Student: The target is coenzyme PQQ synthesis protein D (PqqD) from Bacillota: MEAKRFVLRKVAGENILVPVGNTALTFNGLVTLNESGAFLWKHMEKNRTREELVQEVLQEYEVSEEQARLDIGQFLTYLAKAGVLE

The starting antibody Fv, numbered sequentially along each chain, is: VH: EVQLVQSGAEVKKPGESLKISCKGSGYTFTDYLVGWVRQMPGKGLEWMGDILPMFSLKTYSEKFKVQVTISADKSISTAYLQWSSLKASDTAMYYCARREEIDEDDDGDRDEYWGQGTLVTVSS VL: DIVMTQTPLSLSVTPGQPASISCRSSQSLLNSNGNSLLHWYLQKPGQSPQLLIYKASNRDSGVPDRFSGSGSGTDFTLKISRVEAEDVGVYYCSQDLKYPITFGQGTKVEIK

All structures and binding outcomes here are computed predictions, untested by experiment.

The first trial combines heavy F55M, heavy E104D and light K98R. Heavy F55 rests against target S36, G37, L40, D71 and F75, heavy E104 forms a salt bridge with target R50, and light K98 grazes target K81. What's the likely effect?

Tutor: Likely a loss in predicted binding, so the starting design remains our template, the best so far. Heavy M55 loses target G37, D71 and the backbone pairing with N34, while heavy D104 and light R98 make no lasting contact. Losing the aromatic ring and the salt bridge may both matter.

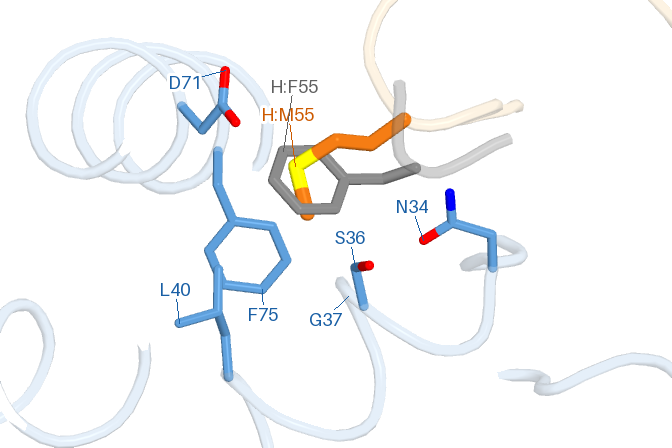
Heavy F55M, with the old side chain gray, the new one orange, and target residues including N34, L40 and F75 blue. Throughout, dashed lines are the polar contacts of just the one model drawn; the text counts only contacts that most of the models share.

Student: Heavy M54 touches target D71, and its backbone hydrogen-bonds to target N34. Is M54D favourable?

Tutor: Yes, it is predicted to be favourable and joins the template. Heavy D54 loses that bond and sits near the like-charged target D71, so its own contacts don't explain the gain. New interactions elsewhere may help: heavy E100 forms a salt bridge with target K81, and heavy D31 a side-chain hydrogen bond with target Q74.

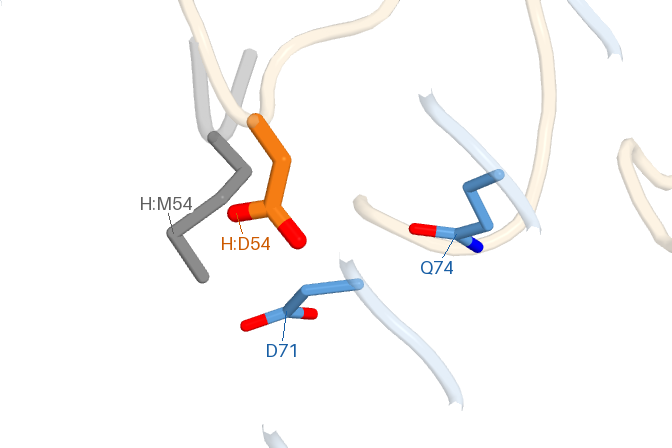
Heavy M54D beside target D71 and Q74.

Student: Heavy L33 lies against target Y78 and K81, heavy S56 meets target N34, and light L97 brushes target K81. How do heavy L33N, heavy S56Y and light L97D affect complex formation?

Tutor: It is predicted to be strongly disfavoured. Heavy Y56 and light D97 keep similar contacts, but heavy N33 scarcely reaches target Y78, and heavy D50 bonds to that tyrosine through backbone instead of side chain. Lost hydrophobic cover for the ring is one plausible cause.

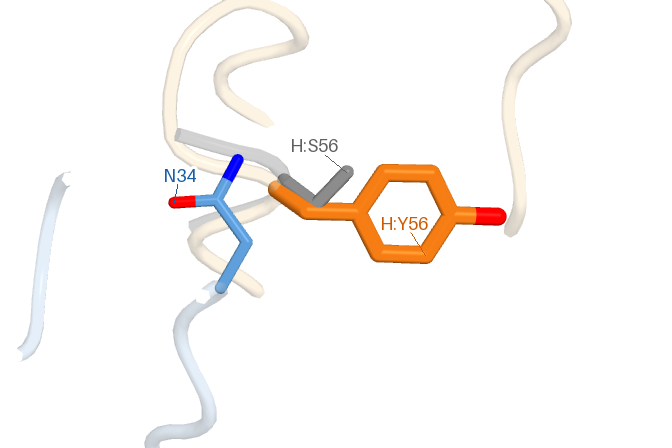
Heavy S56Y beside target N34.

Student: Heavy V34 has no stable target contact, while heavy E100 and E104 pair with target K81 and R50, respectively. How do heavy V34I, E100H and E104D change affinity?

Tutor: They are expected to lower it. Heavy I34 and H100 make no persistent contact, and heavy D104 only skims target T77. Both salt bridges disappear, probably because histidine lacks the negative charge and aspartate the reach.

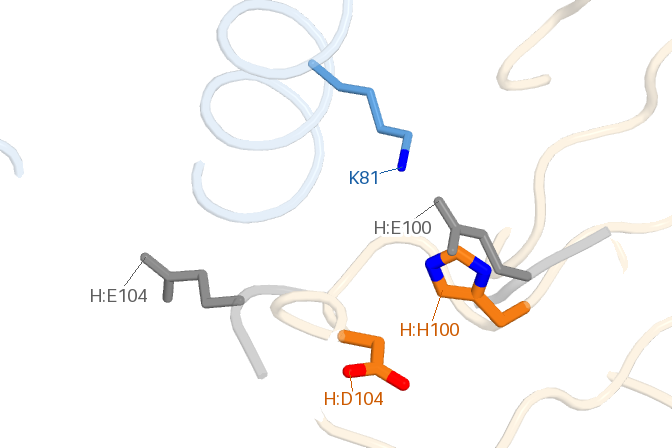
Heavy E104D and E100H with target K81, the old binder superimposed on the new pose.

Student: Heavy F55 nestles among target residues including L40 and F75. Does F55V alone improve binding, or is it a liability?

Tutor: It's predicted to be a severe liability. No reliable bound arrangement emerges, so new contacts are unknown. Valine is probably too small to replace the ring between these helices.

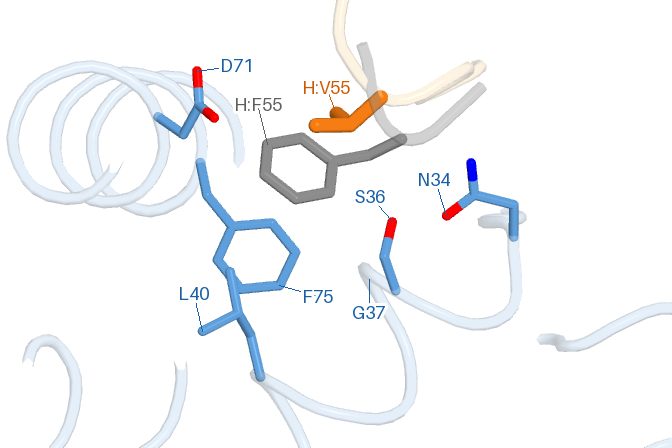
Heavy F55V overlaid on the earlier design's pose, with target N34, L40 and F75.

Student: The backbone of light D96 hydrogen-bonds to target K81. What's the likely effect of light D96Q?

Tutor: Likely no real change in modelled binding, and the template stays. Light Q96 only grazes target K81. Elsewhere, hydrogen bonds to target Q74 and Y78 disappear while heavy I102 gains contact with Y78, so the shifts may offset each other.

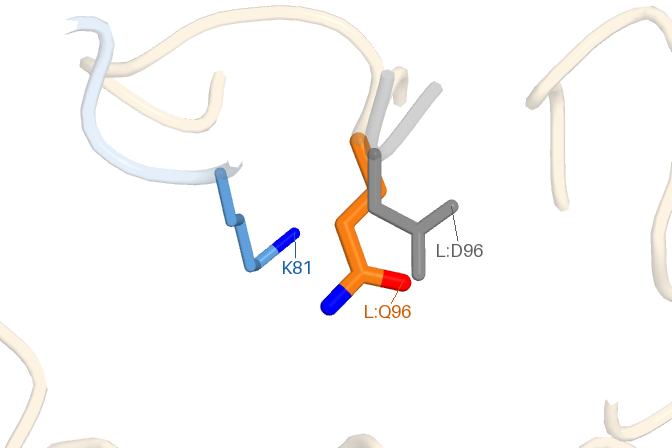
Light D96Q beside target K81.

Student: Heavy L57 sits among target L33, F75, Y78 and L79. Is L57T a favourable substitution?

Tutor: No, it is predicted to be highly unfavourable, and the antibody cannot be placed with confidence. A shorter, polar side chain presumably suits this hydrophobic patch poorly.

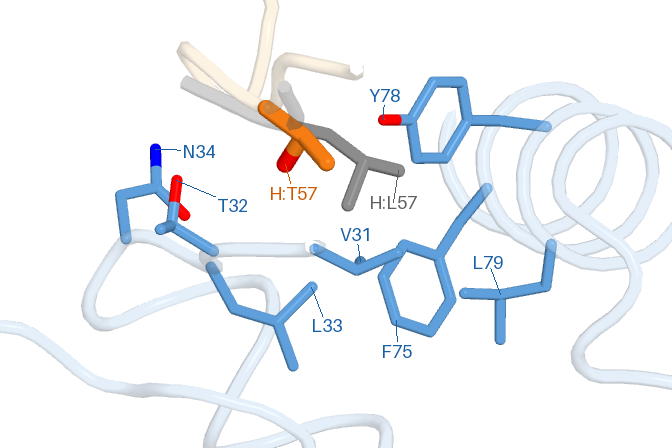
Heavy L57T with target L33, F75, Y78 and L79.

Student: Heavy D50 hydrogen-bonds to target Y78, heavy F55 lies against target L40 and F75, and heavy S56 touches target N34. What do heavy D50V, F55L and S56N do to complex formation?

Tutor: They are predicted to disfavour it greatly, leaving no dependable structure. Removing a hydrogen-bonding group and an aromatic ring could each hurt, but the three effects cannot be separated.

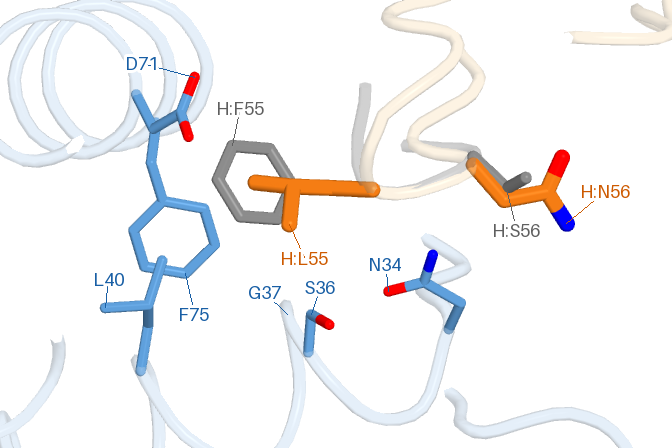
Heavy F55L and S56N with target N34, L40 and F75.

Student: Heavy L33 and D50 both meet target Y78, and heavy S56 meets target N34. How do heavy L33M, D50L and S56T change affinity?

Tutor: Predicted affinity falls sharply. Without a trustworthy bound model, disruption around target Y78 is only a guess, and the added bulk at heavy position 56 could also contribute.

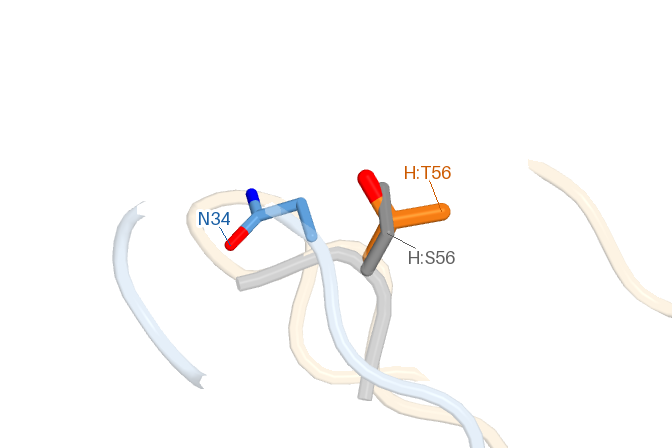
Heavy S56T beside target N34.

Student: Next come heavy S56T, L57Y and I102L. The serine touches target N34, the leucine occupies the hydrophobic patch, and the isoleucine lies against target Q74 and T77. Improvement or liability?

Tutor: A major liability in the prediction. Heavy Y57 keeps target F75 and Y78 but loses target L33 and L79. Heavy T56 hardly reaches target N34, and heavy L102 shifts its packing to target Y78. Tyrosine may be too bulky for the patch, though it isn't tested alone.

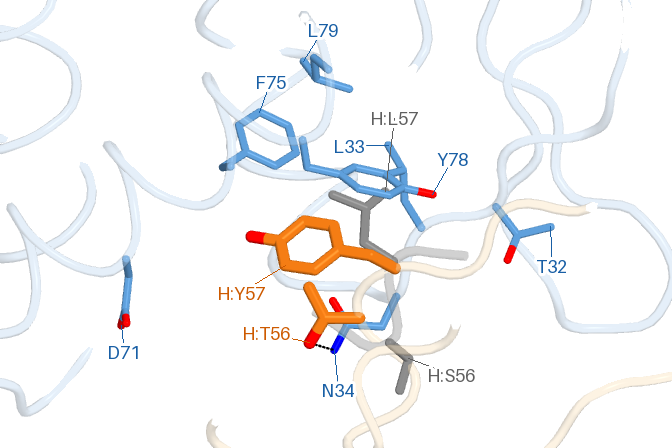
Heavy L57Y and S56T with target L33, N34, F75, Y78 and L79.

Student: Heavy D54 is near target D71, while heavy F55 and L57 both contact target F75 and its surroundings. What's the likely effect of heavy D54P, F55V and L57I?

Tutor: A large loss in predicted binding, with no convincing placement on the target. F55V does comparable damage alone, so this says little about proline or isoleucine.

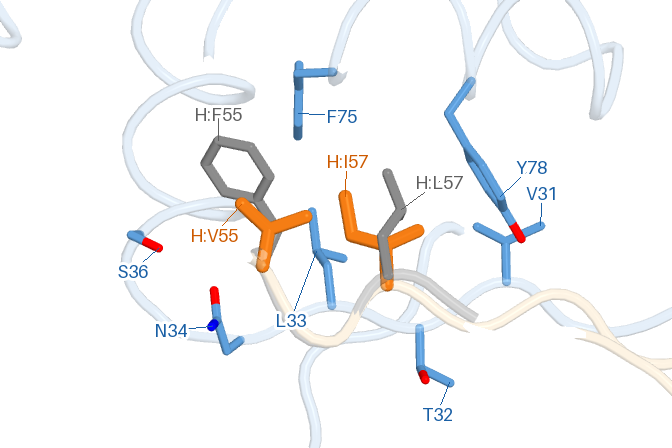
Heavy F55V and L57I overlaid on the earlier design's pose, with target L33, N34, F75 and Y78.

Student: Heavy L52 touches target Q74 and Y78, heavy S56 touches target N34, and heavy R110 has no stable target contact. Are heavy L52I, S56G and R110L favourable?

Tutor: No, they are computed to be very unfavourable. Heavy I52 keeps the same partners, heavy G56 only brushes target T32, L33 and N34, and heavy L110 stays unengaged. Heavy D50 also loses its side-chain bond to target Y78. A subtly reshaped CDR-H2 might be responsible.

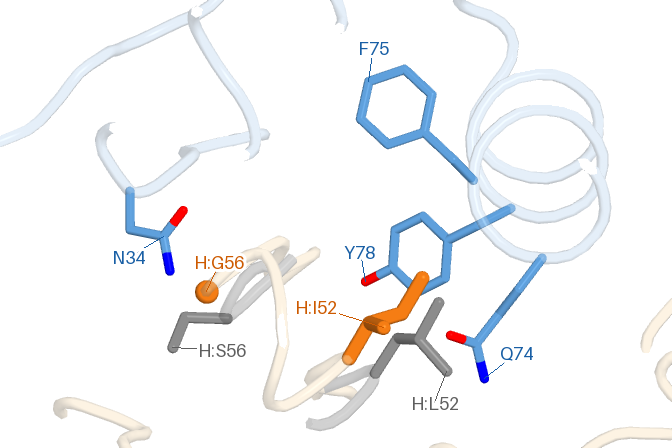
Heavy L52I and S56G with target N34, Q74, F75 and Y78.

Student: How does heavy S56G alone change affinity, given the serine's contact with target N34?

Tutor: It is expected to lower it. Glycine makes only glancing contact and may loosen the loop; the salt bridge from heavy E100 to target K81 also goes. The loss is smaller than in the previous trial, suggesting that heavy L52I, R110L or both add harm there.

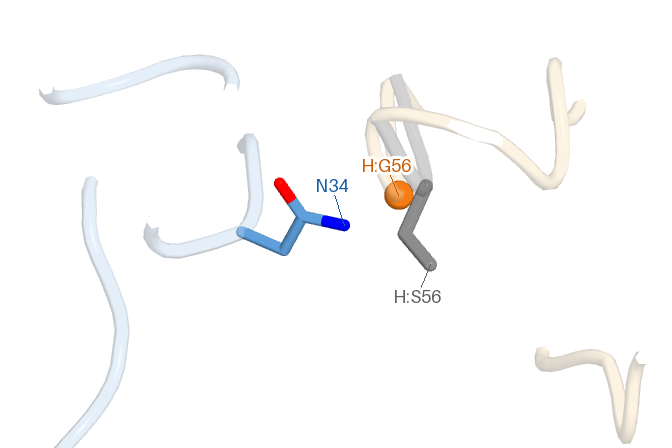
Heavy S56G beside target N34.

Student: Heavy K58 pairs backbone to backbone with target T32. What does K58T do to complex formation?

Tutor: Complex formation is predicted to be favoured, and K58T enters the template. The backbone bond persists and heavy L57 loses contact with target L79, so the contacts offer no explanation. Threonine's preference for extended conformations may steady the pairing with the target strand.

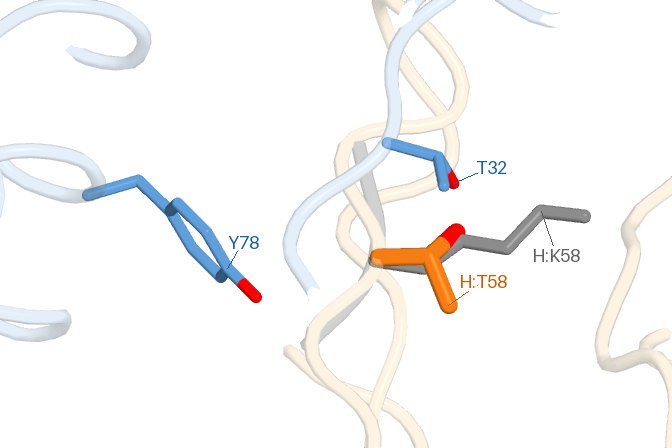
Heavy K58T with target T32 and Y78.

Student: Heavy D54 sits near target D71, heavy T59 touches target V31 and hydrogen-bonds to target Y78, and heavy R110 has no lasting contact. Do heavy D54M, T59I and R110Y improve binding, or are they a liability?

Tutor: They improve predicted binding, and all are kept. Heavy M54 regains target N34 and D71, heavy I59 trades the threonine's contacts for packing against target Y78 and A82, and heavy Y110 stays unengaged. Added hydrophobic contact and relief of charge repulsion may help, but no substitution earns individual credit, particularly as aspartate earlier outperforms methionine at heavy position 54.

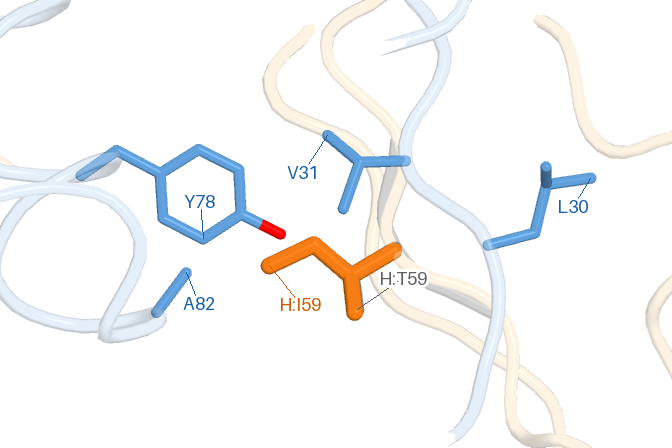
Heavy T59I with target L30, V31, Y78 and A82.

Student: Which design is best overall?

Tutor: This last template, predicted to bind far better than the start. It carries heavy K58T, T59I and R110Y, with heavy position 54 back to methionine: VH: EVQLVQSGAEVKKPGESLKISCKGSGYTFTDYLVGWVRQMPGKGLEWMGDILPMFSLTIYSEKFKVQVTISADKSISTAYLQWSSLKASDTAMYYCARREEIDEDDDGDYDEYWGQGTLVTVSS VL: DIVMTQTPLSLSVTPGQPASISCRSSQSLLNSNGNSLLHWYLQKPGQSPQLLIYKASNRDSGVPDRFSGSGSGTDFTLKISRVEAEDVGVYYCSQDLKYPITFGQGTKVEIK

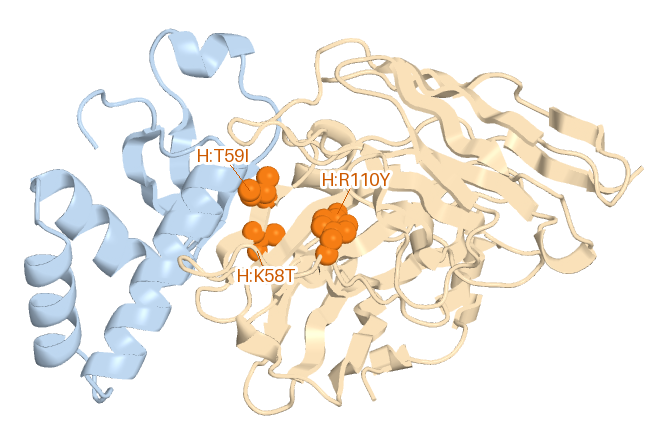
The whole final complex, with the target pale blue, the binder pale orange and side chains that differ from the start as orange spheres.

Student: What does this target want from a binder?

Tutor: The predictions favour an interface built on heavy CDR-H2. They prefer aromatic heavy F55 against target L40 and F75, leucine at heavy 57 in the neighbouring hydrophobic patch, and serine between them. Heavy T58 and Y60 pair through their backbones with the target strand at T32 and L30.

Around target Y78, they favour hydrophobic side chains, supplied by heavy L33, L52, I59 and I102 and light Y99. Acidic side chains suit the basic residues nearby: heavy E104 for target R50, and heavy E100 for target K81. Heavy position 54 accepts methionine or aspartate, and light position 96 tolerates glutamine.

They argue most directly against valine at heavy 55, threonine at heavy 57 and glycine at heavy 56. Replacing heavy L33 or D50, or giving up the glutamate salt bridges, also looks risky, although that evidence comes from combined substitutions.